Interviewer: What chemical problem does this site pose for a nanobody?

Designer: The target is HndA, a subunit of a bacterial NADP-reducing hydrogenase. The site is mostly helical, with a few hydrophobic side chains among glutamates and other polar groups. A binder has to cover the greasy parts without leaving buried polar groups unpaired. All the structures and outcomes here come from computation, and none from measurement.

Interviewer: The target sequence is: MSQSNVKKYLEICGNTKEASIPILQSIQEEYGYLPLDVLDQVCEESEITKSHLYGVATFYAQFKLTPKGRNAIKVCKGTACHVKGADITIVAMKDQLGIDIDQTTEDGAFSMETVACLGCCSLAPVIMINEDVFGGFSSAKVRGTLKKYGKE

The starting nanobody is: QVQLVESGGGSVQAGGSLRLSCAASGYTESILNMAWFRQAPGKGDERVAVIIIKYGTTNYADSVKGRFTISQDNAKNTVYLQMNSLKPEDTALYYCASLTLSESGDLEINWGQGTQVTVSS

In silico complex, binder last:
């Protein structure tokens, strides 16, 4: 199945290095990230070399080489959250999870990303996990809150 | 299912311009990319241009780069091909294609029937 999908990307987008960005964008829309095995198949079935395709995939910030975690953490970088100590809470979450922003834990349970505003500035500092909003969020609450999601 | 209908073809003198339209209908939310292809008499198919709907990213064949522009109107589920500085070599059946992602996760290519462009010297 993945072999026929790669041929469809190549047929529509092109099979030379000039088509690298359209191909990668199409793959990311299908999978949510860029699976390395799919990128390798693109190179096997096209004129695009691995050095070129991986170079494009790693150069542009829009491309994600790791899958989104089962629980997506959105951290507000709005001014109200910054003033109320969101930076300390973000550091605690990075430490607890062992990942940085735009990364996913090794077990796939969590990923972290930043957003400009979650629309809940009166509750700052605010994070969101999936659809759940947590206001007044502090470093002390990090382990307990993340534990609620990690069972799966 | 996605269905594609092309329009805007016709005859024009060399150096002239035409604008082709490709209207998409059906399950248009599933469309990832749209592309224009052409088939000249006695030749194989040539990919002319592609647009990635979400990002607006485009790519063009070398033979048309600088003369043709692909664009989109998402409110009308339509892509356009603006063809300027037309040459007799651009004479072909022009047809559009869509790359769609089904609800089951399968990719599918849908093809239009095409519209004829004839460029006379």
């Amino acid at each position: 199945m993945s072999q026929s999908n790669v041929k469809k990307y190549l047929e529509i987008c092109g099979n030379t290095k000039e088509a690298s960005i359209p191909i990668l964008q199409s793959i990311q829309e299908e999978y949510g990230y860029l699976p390395l095995d799919v990128l390798d198949q693109v190179c096997e079935e096209s004129e695009i070399t691995k050095s070129h395709l991986y170079g494009v995939a790693t150069f542009y910030a829009q491309f994600k080489l790791t899958p989104k975690g089962r629980n997506a953490i959105k951290v507000c970088k709005g001014t109200a959250c910054h003033v109320k100590g969101a930076d300390i809470t973000i550091v605690a979450m990075k430490d607890q999870l062992g990942i940085d922003i735009d990364q996913t834990t090794e077990d796939g349970a969590f990923s972290m990303e930043t957003v400009a505003c979650l629309g809940c500035c009166s509750l700052a500092p605010v994070i969101m996990i999936n659809e759940d909003v947590f206001g007044g969020f502090s470093s002390a609450k990090v382990r307990g809150t993340l534990k609620k999601y990690g069972k799966e | 299912q996605v269905q594609l209908v092309e329009s805007g073809g016709g005859s024009v003198q060399a150096g002239g311009s035409l604008r082709l339209s490709c209207a998409a209908s059906g399950y248009t939310e599933s469309i990832l990319n749209m592309a224009w292809f052409r088939q000249a008499p006695g030749k194989g198919d040539e990919r002319v241009a592609v647009i990635i709907i979400k990002y607006g990213t485009t790519n063009y064949a070398d033979s048309v780069k600088g003369r043709f522009t692909i664009s989109q109107d998402n409110a009308k589920n339509t892509v356009y091909l603006q063809m300027n500085s037309l040459k007799p070599e651009d004479t072909a059946l022009y047809y559009c294609a869509s790359l769609t992602l089904s609800e089951s996760g399968d990719l599918e290519i849908n093809w239009g029937q095409g519209t004829q462009v004839t460029v006379s010297s």

Numbering each chain sequentially, with no antibody scheme, how do they meet?

Designer: The binder's framework residue Phe37, with Val50 in CDR2 and Leu99 and Ile109 in CDR3, gathers around target Ile12. Further along, CDR2 faces target Pro22, Gln25 and Glu29, while CDR3 reaches across target Tyr9 to Glu30.

Interviewer: What happens with I52V and T57F in CDR2, plus G105D in CDR3?

Designer: That design comes out far behind the start in the prediction. Binder Ile52 and Thr57 originally rest against target Pro22, and Thr57 hydrogen-bonds to Gln25; Gly105 only grazes the target. Valine shortens one side chain, and phenylalanine replaces a hydroxyl with a bulky ring. The variant has no reliable placement, and the blame cannot be divided among the edits.

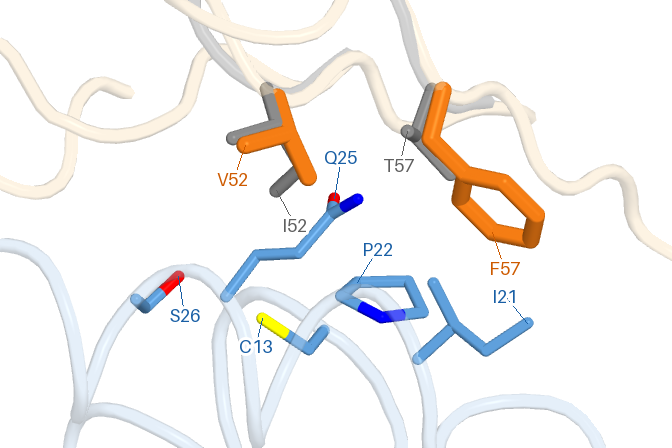
T57F and I52V near target Pro22 and Gln25, with old side chains gray, new ones orange and target residues blue. Dashes in these pictures mark polar contacts in a single prediction; only those that persist from model to model count as bonds in the text.

Interviewer: And N33D in CDR1, with S102D and S104D in CDR3?

Designer: The prediction puts it behind the start. Binder Asn33 hydrogen-bonds to target Ser26, whereas neither serine has a lasting contact. Added negative charge may suit this glutamate-rich surface poorly, but without a trustworthy pose that remains an inference about the whole set.

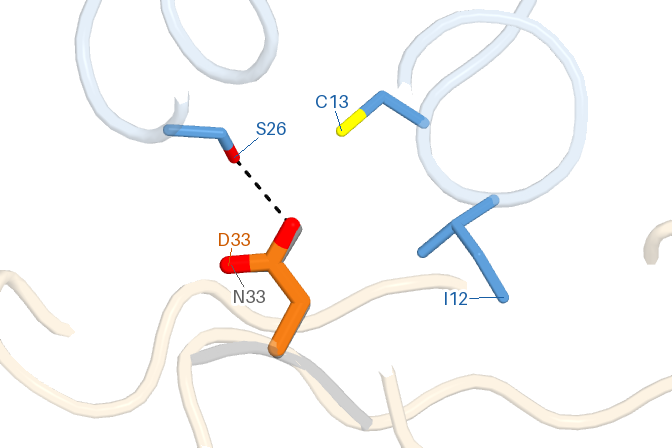
N33D with target Ile12, Cys13 and Ser26.

Interviewer: How does S30G, in CDR1, fare?

Designer: It comes out ahead in the prediction and becomes the best design so far. Neither serine nor glycine holds a contact with the target, though binder Leu107 now packs against target Lys8. Glycine may let the loop settle differently; the contacts give no direct explanation.

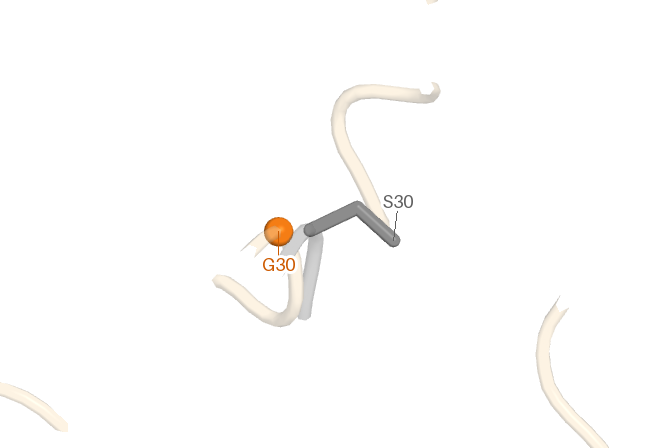
S30G, with no target residue near enough to draw.

Interviewer: Keeping Gly30, what about L32G in CDR1 with I52L and Y55F in CDR2?

Designer: This falls far behind in the prediction. Binder Tyr55 lies against target Gln25 and Glu29 and hydrogen-bonds to the latter, which phenylalanine cannot do. Leucine also reshapes the side chain facing target Pro22, and glycine removes the light touch of Leu32 on Ser26 and Glu29. No dependable pose emerges, and any of these could matter.

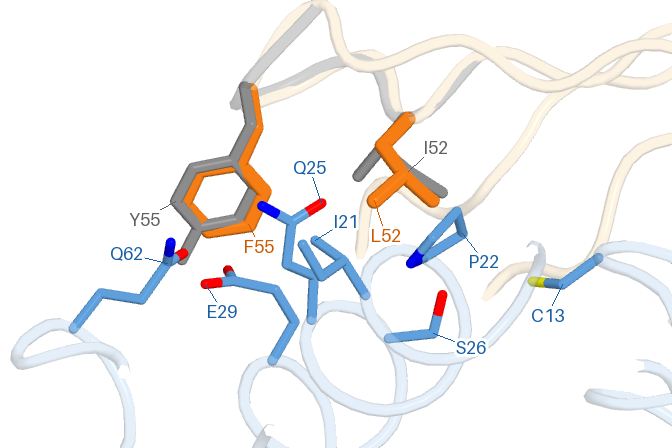
I52L and Y55F, laid onto the earlier design's pose, near target Pro22, Gln25 and Glu29.

Interviewer: What does T57M do alone?

Designer: It lands far behind in the prediction, with no convincing docked arrangement. Binder Thr57 offers a compact surface to target Pro22 and a hydroxyl to Gln25. Methionine, like the earlier phenylalanine, is larger and lacks that hydroxyl, so this spot probably favors a small hydrogen-bonding side chain.

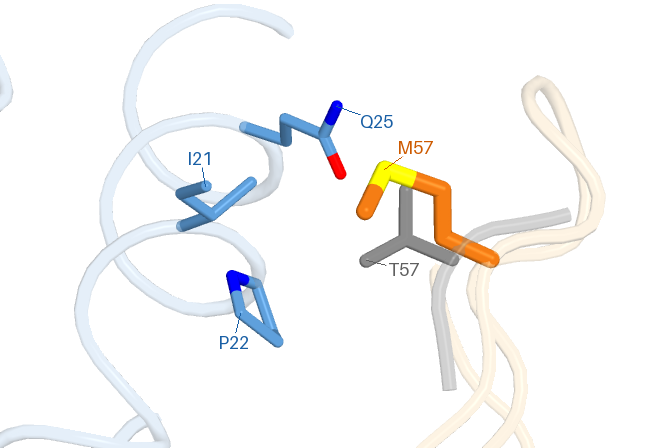
T57M beside target Ile21, Pro22 and Gln25.

Interviewer: And K54R, also in CDR2?

Designer: Arginine comes out behind in the prediction. Like lysine, it packs against target Glu29 and forms a salt bridge with it, and binder Leu32 now leans on that glutamate too. The contacts do not account for the decline.

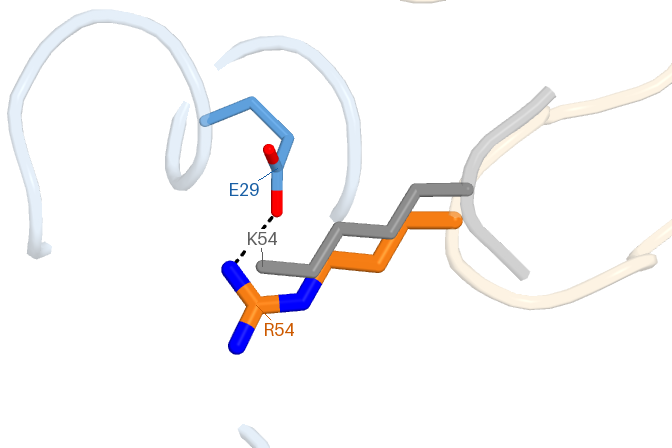
K54R with target Glu29.

Interviewer: What about L32Y in CDR1?

Designer: That design also finishes behind in the prediction. Where leucine only brushes target Ser26 and Glu29, tyrosine packs against Glu29 and Glu30 and hydrogen-bonds to the Glu29 backbone. Binder Ile109 gains contact with target Glu11, but binder Leu101 loses Glu30. The ring may be gaining its contacts at the expense of CDR3.

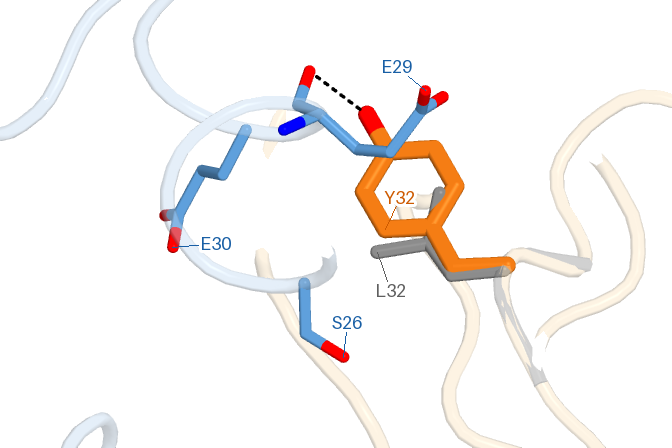
L32Y near target Ser26, Glu29 and Glu30.

Interviewer: How does K54N compare with the best design so far?

Designer: In the prediction, it comes out behind. Asparagine still touches target Glu29, but a neutral hydrogen bond replaces the salt bridge. Binder Tyr55 also loses its hydrogen bond to Glu29 and picks up contact with target Gln62. I infer that positive charge helps here, although the arginine result shows that charge is not everything.

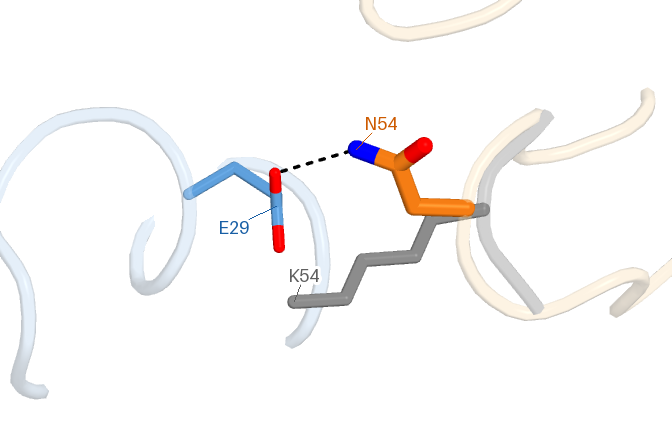
K54N with target Glu29.

Interviewer: What happens with I109Q in CDR3?

Designer: It comes out about level in the prediction, so isoleucine stays. Binder Ile109 packs against target Lys8 and Ile12. Glutamine keeps Lys8 and gives up Ile12 for a hydrogen bond to Glu11, while binder Trp111 gains contact with Ile12. Those changes may roughly cancel.

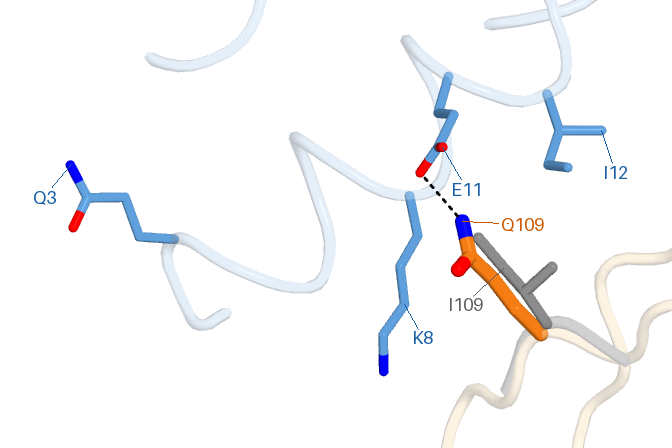
I109Q among target Lys8, Glu11 and Ile12.

Interviewer: And I109N?

Designer: Asparagine drops far behind in the prediction. It makes the same contacts as glutamine, and Trp111 again meets target Ile12. This time, however, binder Arg47 and Val50 stop packing against Ile12, although Arg47 gains a hydrogen bond to its backbone. Perhaps the shorter side chain reaches target Glu11 only through a shift that loosens the hydrophobic cluster.

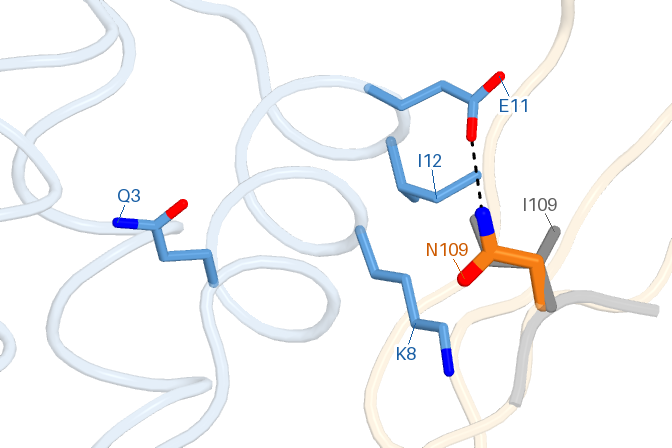
I109N among target Lys8, Glu11 and Ile12.

Interviewer: What does A35K do, at the end of CDR1?

Designer: The prediction leaves it far behind. Binder Ala35 only just reaches target Ile12, and the lysine variant cannot be placed with confidence. A long, charged side chain probably crowds that hydrophobic cluster and is costly to remove from water.

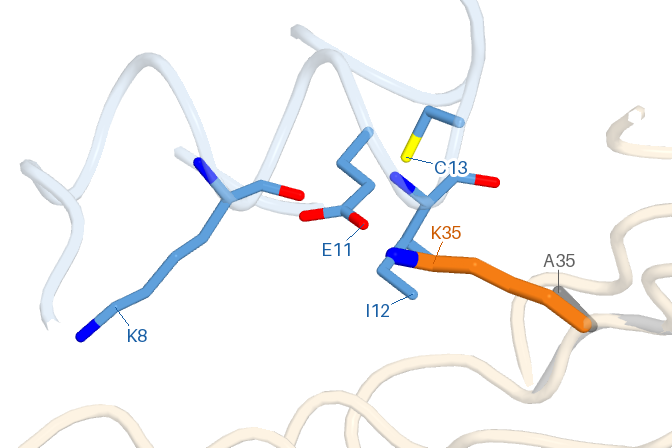
A35K, laid onto the earlier design's pose, near target Glu11, Ile12 and Cys13.

Interviewer: How about L32I?

Designer: Isoleucine comes out ahead in the prediction and joins Gly30 in the best design so far. The glancing contact with target Ser26 and Glu29 becomes real packing. Branching nearer the backbone seems to put carbon where it fits, without the disturbance to CDR3 seen with tyrosine.

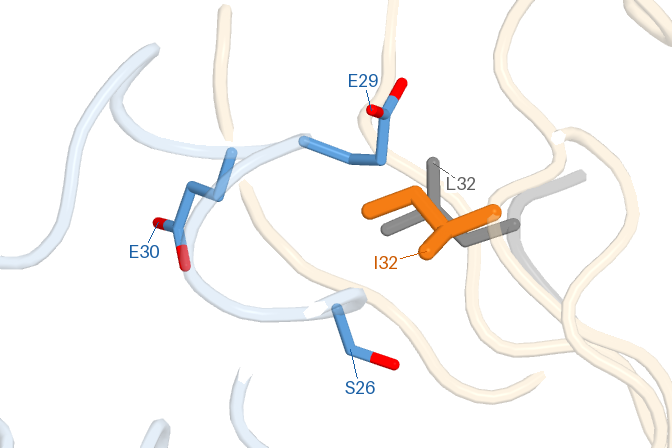
L32I near target Ser26, Glu29 and Glu30.

Interviewer: What about I52K and Y55G in CDR2, with S98D in CDR3?

Designer: Together they come out far behind in the prediction, and no credible pose is found. Lysine puts a charge where binder Ile52 covers target Pro22, and glycine removes the Tyr55 ring from Gln25 and Glu29, along with its hydrogen bond. Binder Ser98 has no persistent contact to lose. The CDR2 edits are plausible causes, but neither is isolated.

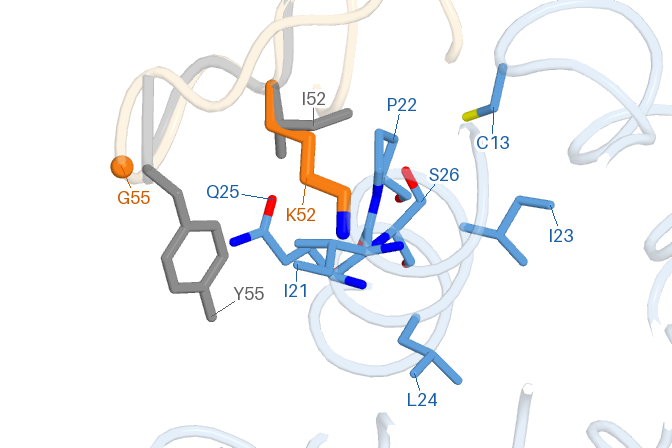
Y55G and I52K, laid onto the earlier design's pose, near target Pro22, Gln25 and Ser26.

Interviewer: And N33A, K54R and S104D, spread over the three CDRs?

Designer: This design moves ahead in the prediction, and all three edits are carried forward. Binder Ala33 gives up the hydrogen bond to target Ser26 and lightly touches Ile12. Arg54 keeps the salt bridge to Glu29, and Asp104 makes no stable contact. Elsewhere, binder Leu99 gains packing against target Lys8, and Ile109 against Glu11. CDR3 may be seated better, but no single edit earns the credit, especially as K54R alone fell behind earlier.

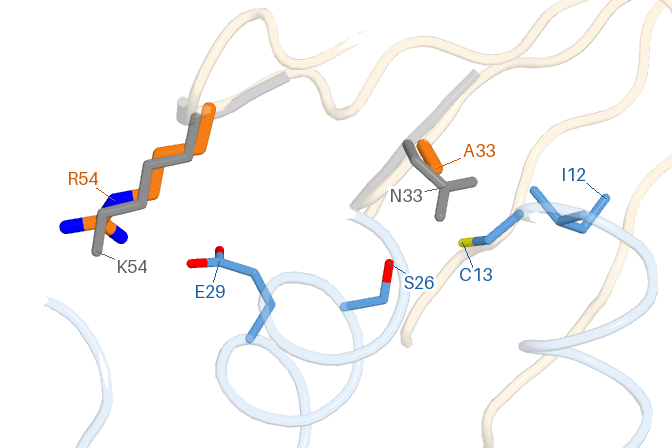
K54R and N33A with target Ile12, Ser26 and Glu29.

Interviewer: What happens with G30S, A33N and R54K, which restore starting residues?

Designer: That comes out behind the best design so far in the prediction. Binder Ser30 makes no lasting contact, Asn33 recovers its hydrogen bond to target Ser26, and Lys54 retains the Glu29 salt bridge but not the packing. Binder Leu99 loses both target Lys8 and Ile12. The restored hydrogen bond apparently does not make up for that, though the edits cannot be separated.

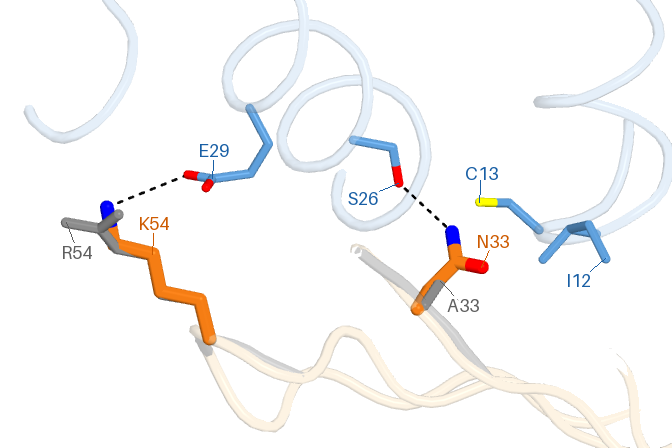
R54K and A33N with target Ile12, Ser26 and Glu29.

Interviewer: Which design is best overall?

Designer: The one carrying S30G, L32I, N33A, K54R and S104D. It comes out far ahead of the start in the prediction, with moderate confidence in the modelled interface. Its sequence is: QVQLVESGGGSVQAGGSLRLSCAASGYTEGIIAMAWFRQAPGKGDERVAVIIIRYGTTNYADSVKGRFTISQDNAKNTVYLQMNSLKPEDTALYYCASLTLSEDGDLEINWGQGTQVTVSS

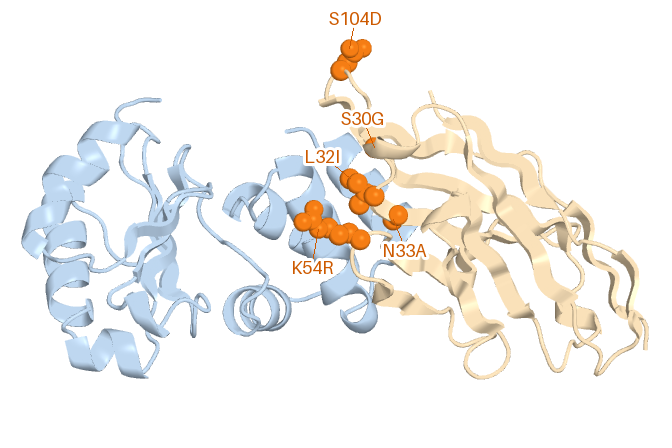
The final complex, with the target pale blue, the binder pale orange and side chains that differ from the start as orange spheres.

Interviewer: So what does this target want from a binder?

Designer: The predictions favor close packing around target Ile12, supplied by binder Phe37, Arg47, Val50, Leu99 and Ile109, with Arg47 also hydrogen-bonding to the nearby target backbone. Position 109 tolerates glutamine, and Leu107 covers target Lys8 and Tyr9.

Around target Pro22, Gln25 and Glu29, they favor a small hydrogen-bonding residue at binder position 57, a positive charge at 54 and compact isoleucine at 32. Ile52 and Tyr55 appear worth keeping, though neither is changed alone. Glycine is favored at 30, while Ala33, Arg54 and Asp104 are supported only as a group.

They argue against a large side chain at 57, lysine at 35, tyrosine at 32 and asparagine at 54 or 109. Here, a new hydrogen bond is no predicted gain when neighboring packing is lost with it.